# Mutating a minibinder against a family 4 glycosyltransferase

Target, from Mesohalobacter halotolerans: MWSSHNLWCKHLEYIQNFSLGSKSYQNEQNIQLKGHSQAFKIIHVTNLRSQKDHLTALKAIKQLVGDGIVLSYHLIGGYDKNSEYYKNLINFIQKHHLEKYVFIYGSQTNIAGLLEQADMALLSSVSEGLPVSLIEYAQAKLLLVVTDVGQCKDVVGDFGLVVNPSNNEELVKAITYNYKHPEDASKNAEKLY

Starting binder, 86 residues: MSLEELEEILAGEDPSEVYLQLVRFIRRAEREVAQSGASEEDRRLAEEARRLLEEYKRAPESEKERVKERIRAVLRELVRRRAAAQ

The two are predicted to dock like this:
């Protein structure tokens, strides 16, 4: 517990120093997150590749929409529209009528501006080292849900919810918790057990 | 953060839903003003909005509308100031 918290504090200091350097650039576009203005906005910043496992996230989104939660899921990152992975994501979205809740933006230059508009950030990867997106999420102080891969659990410590990879049921529980308890959502993942 | 979103939240009839939507709005405001480009006045307005939100949570039903109007005034000013800073 203490060592995990101390590791996050050290990583937060590193991230803050990186953020100060990044803030020297100018934000050149004000792209708005799409969808219902009052939706709970989940942002996922990564290229659309199978390692990032957007499909498990989409299964969670389908369940949450079916449960009546007003949310939106925002995919920021490059993709190859001819890839089987992209086609599978689009097919899932169309098959389950999720077009009003899931939005794909492609690569964007003003990531910080998009993160400011979101309520929660997601990392659903099945494997990682220390992803750059996690650093960006921490800099934005977003509510976090990350998979237990690579250094993600150690980095988030008590400040984010950690779920097993490939587990859409755990994602549903974690997102629901953040939706219902936005003041408390940075608390230890043990609340999910 | 927009004035349109704020007014939609404050028009809500269910105090518990208004509260949750205000929590989300104010968290976004707090994150925005924590960045190096925000003024001290912007940060003060966000801090005041947070204190008023805590008051709103514990206020009896008869006073929730009064507290909500104070929150509206603070957040409208903050949103206006952030828009003008562009």
């Amino acid at each position: 517990m203490w060592s995990s918290h101390n590791l996050w504090c050290k990583h937060l200091e590193y991230i803050q120093n990186f953020s100060l350097g990044s803030k020297s650039y100018q934000n050149e576009q004000n792209i708005q997150l799409k969808g219902h203005s009052q939706a709970f906005k989940i942002i996922h910043v990564t290229n659309l590749r199978s390692q990032k496992d957007h499909l498990t996230a989409l299964k969670a989104i389908k369940q949450l929409v079916g449960d009546g939660i007003v949310l939106s899921y925002h995919l920021i990152g490059g993709y190859d529209k001819n890839s089987e992975y992209y086609k599978n994501l689009i097919n899932f979205i169309q098959k389950h009528h999720l077009e009003k809740y899931v939005f794909i933006y492609g690569s964007q230059t003003n990531i910080a501006g998009l993160l400011e508009q979101a309520d929660m950030a997601l990392l659903s990867s099945v494997s990682e080292g220390l992803p750059v997106s996690l650093i960006e999420y921490a800099q934005a102080k977003l509510l976090l849900v990350v998979t237990d891969v690579g250094q993600c659990k150690d980095v988030v410590g008590d400040f984010g919810l950690v779920v097993n990879p490939s587990n859409n049921e755990e994602l549903v529980k974690a997102i629901t918790y953040n939706y219902k308890h936005p003041e408390d959502a940075s608390k230890n993942a043990e609340k999910l057990y | 953060m927009s004035l349109e979103e704020l007014e939609e939240i404050l028009a809500g009839e269910d105090p518990s839903e208004v509260y949750l939507q205000l929590v989300r709005f104010i968290r976004r405001a707090e994150r925005e003003v924590a960045q190096s480009g925000a003024s001290e006045e912007d940060r003060r307005l966000a801090e005041e909005a947070r204190r008023l939100l805590e008051e709103y949570k514990r206020a009896p039903e008869s006073e929730k509308e009064r507290v909500k109007e104070r929150i509206r005034a603070v957040l409208r000013e903050l949103v206006r100031r952030r828009a003008a800073a562009q």

The binder's second helix lies across target residues Ser37–Lys41, Leu115–Asp119, Ala140–Leu143 and Tyr179–Glu190. All structures and outcomes here are computed, and none is measured in an assay. Each candidate mutates the best binder so far, called the template, and is compared with it.

## R27L

Binder Arg27 rests against target Leu143. Should R27L go into affinity maturation?

Prediction: No; it seems to undermine binding severely. No reliable pose emerges, suggesting that hydrophobic contact alone cannot replace arginine's reach and charge.

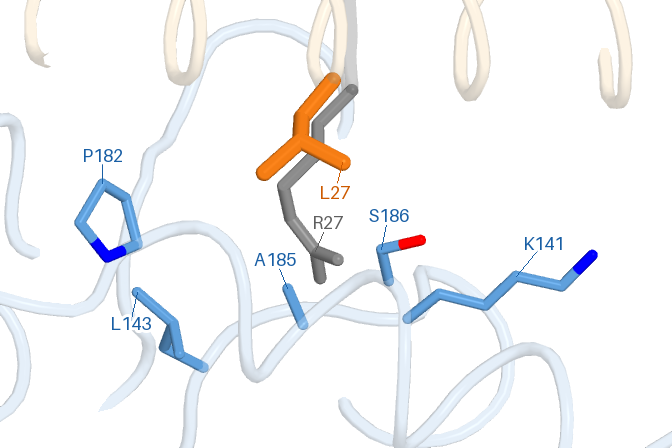
R27L near target Leu143, with the old side chain gray, the new one orange and target residues blue. The close-ups each come from a single predicted structure, whose polar contacts are dashed; some don't hold up in repeat predictions, and the text doesn't count them.

## R24L

Binder Arg24 hydrogen-bonds to the target's Gln38 and Ala39 backbone, contacts Phe40 and Pro182, and pairs with Asp119, despite sitting near positive Lys41. Is R24L tolerated?

Prediction: No, much affinity is lost. The placement becomes uncertain, probably because leucine cannot make those polar bonds.

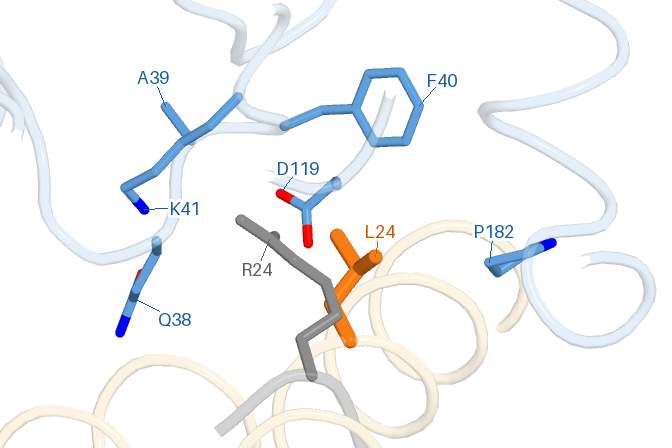
R24L near target Gln38, Phe40 and Asp119.

## Q21K

Binder Gln21 grazes target Gln38. Verdict on Q21K?

Prediction: Detrimental, with no dependable pose. So light a contact does not explain the loss, though added positive charge may be unwelcome here.

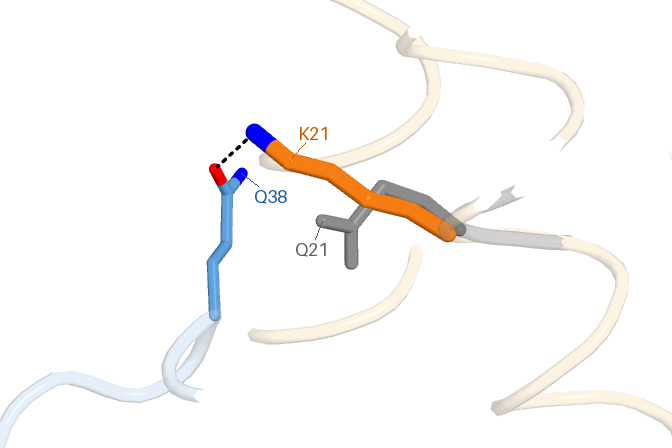
Q21K beside target Gln38.

## R27E

The template's Arg27 lies against target Leu143. Which direction does binding move with R27E?

Prediction: Steeply downward. The complex is unresolved, plausibly because a shorter, negative side chain suits a region containing target Glu183 and Glu190 poorly.

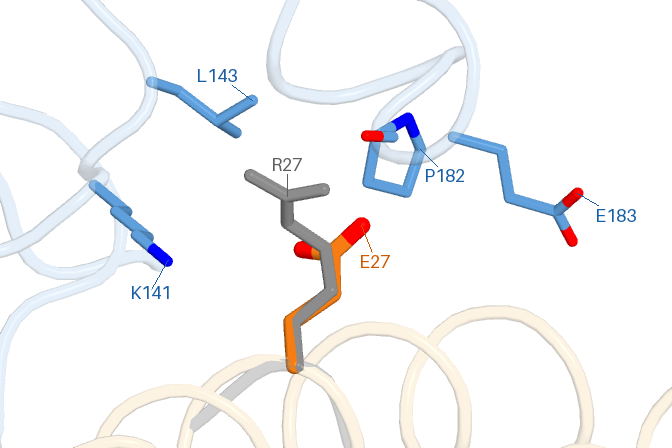
R27E laid onto the template's pose, near target Lys141, Leu143 and Glu183.

## V23R

Binder Val23 sits against target Pro182 and Glu183. Is V23R worth taking forward?

Prediction: No; it seems to weaken binding greatly, leaving no trustworthy pose. Despite the nearby glutamate, this spot probably needs a nonpolar surface against the proline.

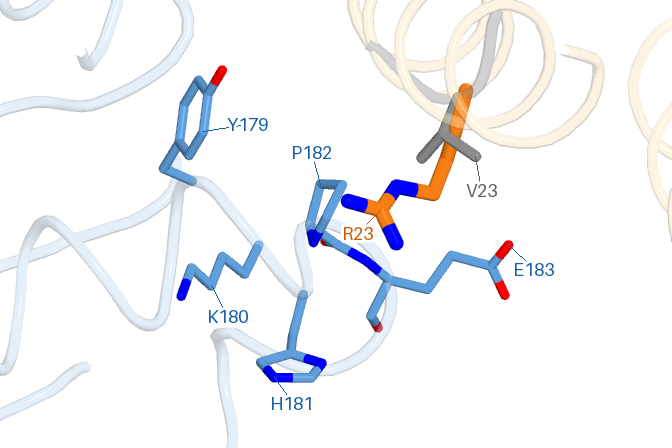
V23R laid onto the template's pose, near target Pro182 and Glu183.

## E32R

Binder Glu32 has no steady target contact. Is E32R tolerated without loss of affinity?

Prediction: Yes, and affinity even improves, so this becomes the template. Arg32 only brushes target Glu116, but reversing the charge may ease repulsion. Binder Arg24 also trades its bonds to the target's Gln38 and Ala39 backbone for packing and a backbone bond at Tyr179, leaving Lys41's positive charge behind.

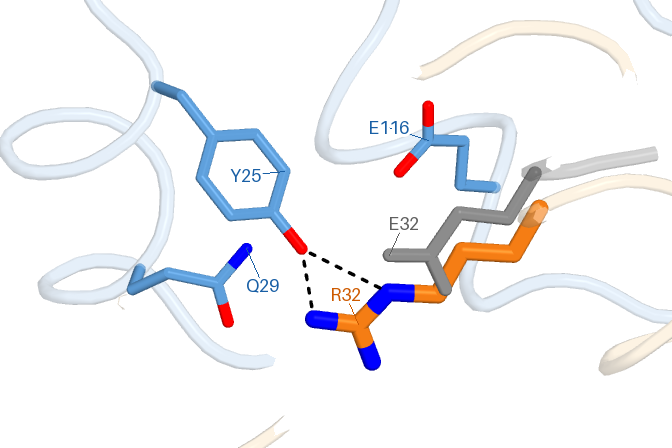
E32R near target Glu116.

## I9Y/R24K

Binder Ile9 skims target Gln38, while Arg24 contacts target Phe40, Tyr179 and Pro182 and bonds to Tyr179's backbone. Verdict on I9Y/R24K?

Prediction: Strongly detrimental, with no credible pose. Lysine keeps the charge but lacks arginine's flat, hydrogen-bonding guanidinium group. That could matter, although the bulky tyrosine may equally be responsible.

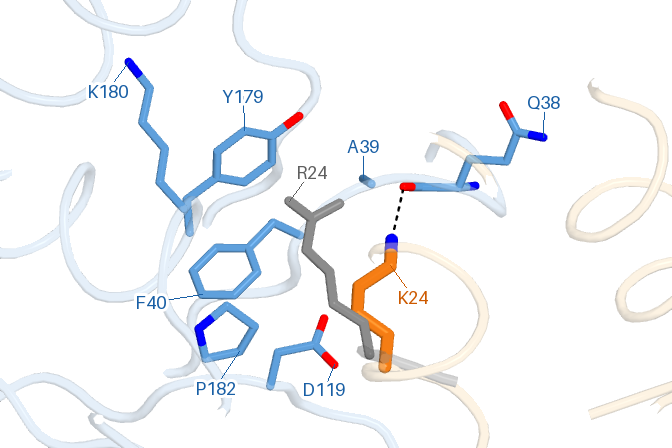
R24K near target Phe40, Tyr179 and Pro182.

## R31S

Binder Arg31 bonds to the target backbone at Leu115, Ala118 and Ala140, and leans on Lys141 and Leu142. Where does binding go with R31S?

Prediction: Downward. The docking is uncertain; serine is presumably too short to reach those backbone carbonyls.

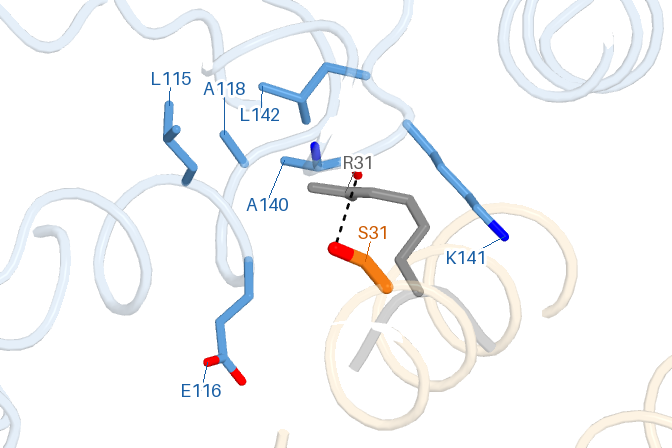
R31S near target Leu115, Ala118 and Ala140.

## V23F

The template's Val23 touches target Pro182 and Glu183. Should V23F advance?

Prediction: Yes; it seems to boost binding and joins the template. Phe23 keeps those contacts and reaches target Ser186, so the larger nonpolar ring probably covers this helix better. Elsewhere, binder Glu5 gains a salt bridge with target Lys41.

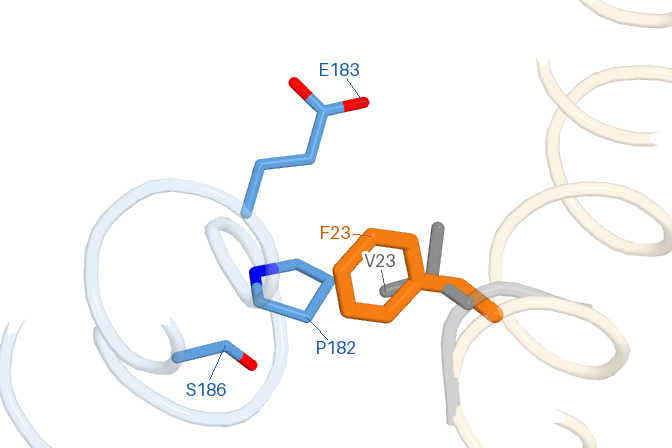
V23F against target Pro182, Glu183 and Ser186.

## R31G/K57D

Binder Arg31 holds the target backbone at Leu115, Ala118 and Ala140; Lys57, in helix 3, pairs with target Glu183. Is R31G/K57D tolerated?

Prediction: No, affinity falls sharply, and no convincing pose remains. Glycine removes the side chain and can destabilize helices, while aspartate could repel Glu183. Their shares cannot be separated.

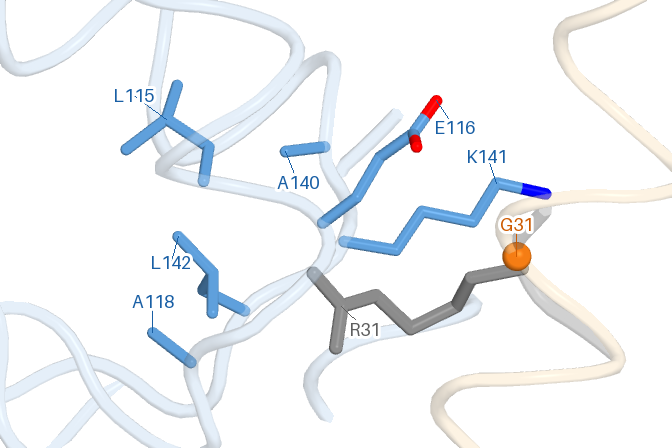
R31G laid onto the template's pose, near target Leu115, Ala118 and Ala140.

## R27F

Binder Arg27 now bonds to the target's Lys141 backbone and Ser186, and forms a salt bridge with Glu190. Verdict on R27F?

Prediction: Detrimental. Phe27 packs against target Leu143 and Ser186, but this apparently cannot repay the lost polar bonds. As with leucine, hydrophobicity seems insufficient.

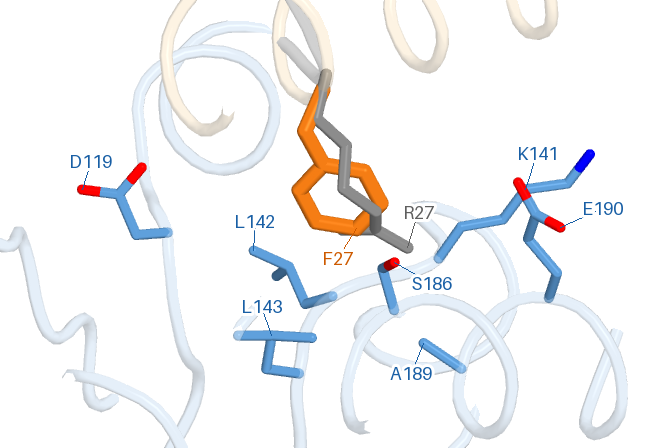
R27F near target Leu143, Ser186 and Glu190.

## F23N

Binder Phe23 covers target Pro182, Glu183 and Ser186. Which way does F23N move binding?

Prediction: Far downward, without a reliable pose. Small, polar asparagine likely forfeits the packing, consistent with a preference for nonpolar residues here.

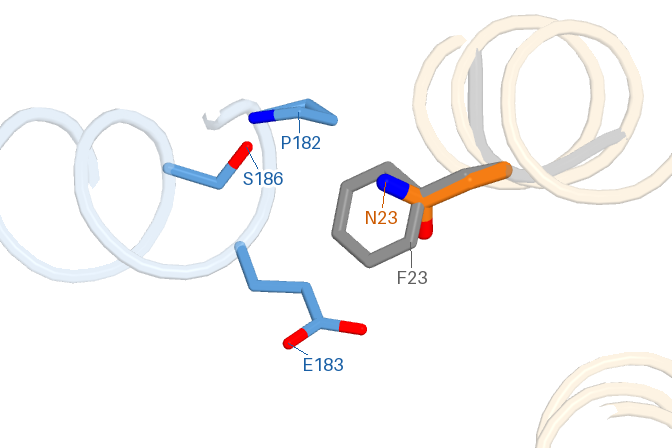
F23N laid onto the template's pose, near target Pro182, Glu183 and Ser186.

## I9L

Binder Ile9, in helix 1, now presses against target Gln38. Should I9L be kept?

Prediction: Yes; it seems to strengthen binding and enters the template. Leu9 meets Gln38 only lightly. Binder Arg82 replaces Arg32 as target Glu116's salt-bridge partner, while binder Glu5 and Glu8 lose their bonds to target Lys41 and Ser37. These contacts do not clearly explain the gain; leucine's higher helix propensity may contribute.

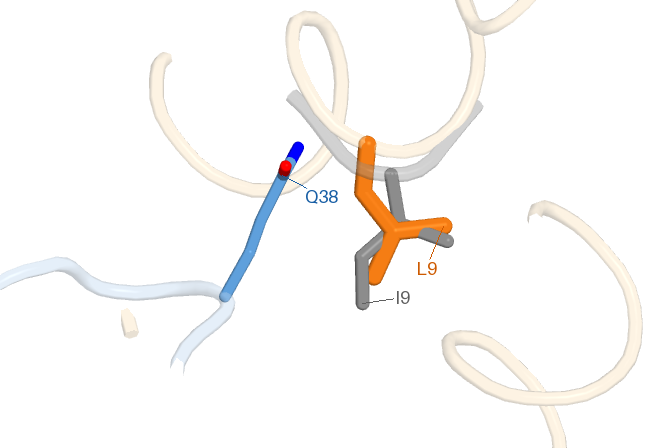
I9L beside target Gln38.

## S16E/Q21A

Binder Ser16 makes no lasting target contact, while Gln21 now touches target Gln38 and bonds to its backbone. Is S16E/Q21A tolerated?

Prediction: Yes, affinity rises, and both mutations join the template. Neither new residue steadily touches the target. However, binder Leu9 settles against target Gln38, binder Leu20 gains target Tyr179, and binder Arg24 leaves Tyr179 for Gln38's backbone. The benefit may be indirect, and neither mutation can be credited alone.

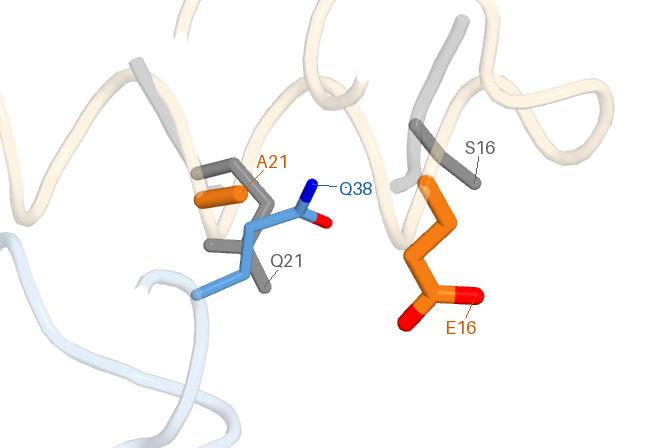
S16E/Q21A, with target Gln38 drawn.

## R27V/R28N

Binder Arg27 engages target Lys141, Ser186 and Glu190. Binder Arg28 contacts target Gln117 and pairs with Asp119, close to like-charged Lys41. Verdict on R27V/R28N?

Prediction: Heavily detrimental, with the placement unresolved. Short, neutral side chains cannot keep these salt bridges, a likely cause, though Arg28's own contribution is not isolated.

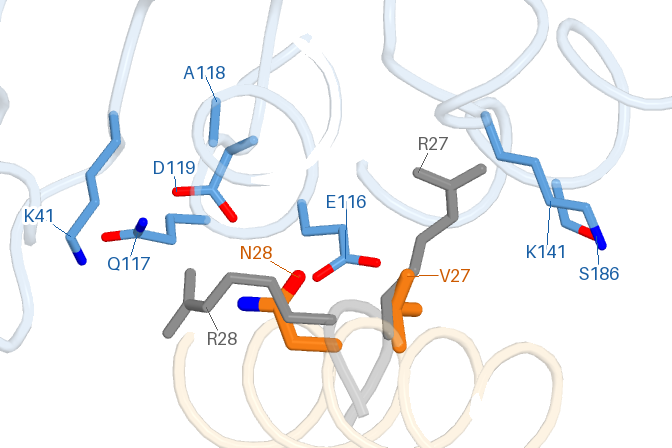
R27V/R28N near target Asp119, Lys141 and Ser186.

## L20A

Binder Leu20 nestles against target Tyr179 and Pro182. Which direction does binding move with L20A?

Prediction: Sharply downward. Ala20 has no steady contact, and hydrogen bonds from binder Glu17, Arg24 and Gln35 to target Tyr179, Gln38 and Glu116, respectively, disappear. Leucine's bulk probably seats the whole helix.

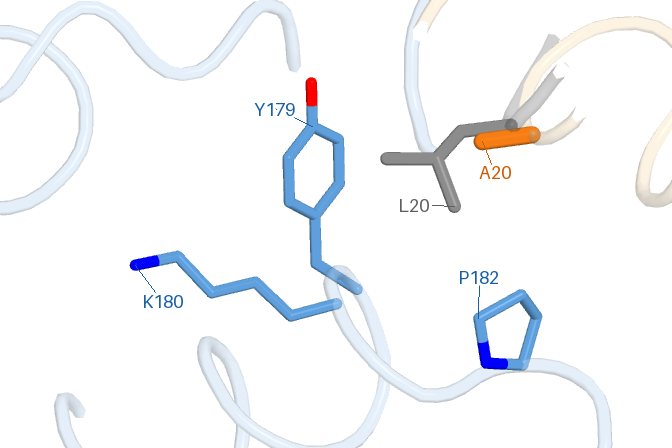
L20A near target Tyr179 and Pro182.

## What this target wants

The best design carries I9L/S16E/Q21A/V23F/E32R. It is predicted to bind far better than the start, with a confidently modelled interface.

Final binder: MSLEELEELLAGEDPEEVYLALFRFIRRAERRVAQSGASEEDRRLAEEARRLLEEYKRAPESEKERVKERIRAVLRELVRRRAAAQ

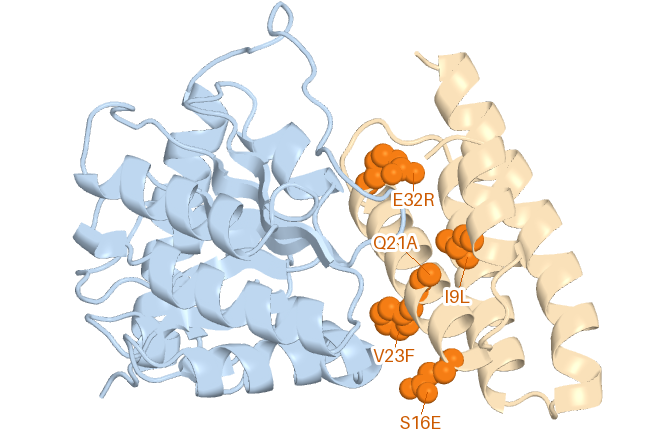
The final complex, target pale blue and binder pale orange, with mutated side chains as orange spheres.

The predictions favor substantial nonpolar side chains around target Pro182: leucine at binder position 20 and phenylalanine at 23. Further along helix 2, they favor arginine at 24 for the target's Gln38 backbone and Phe40, at 27 for Lys141, Ser186 and Glu190, and at 31 for the backbone of Leu115, Ala118 and Ala140. Binder Arg28 and Lys57 pair with target Asp119 and Glu183 and look worth keeping, though neither is tested alone.

At the edges, the predictions prefer binder Arg32, Leu9, and Glu16 together with Ala21. They argue against shrinking Leu20, placing polar or charged residues at 23, putting lysine at 21, or replacing the central arginines, even where a hydrophobic substitute still makes contact.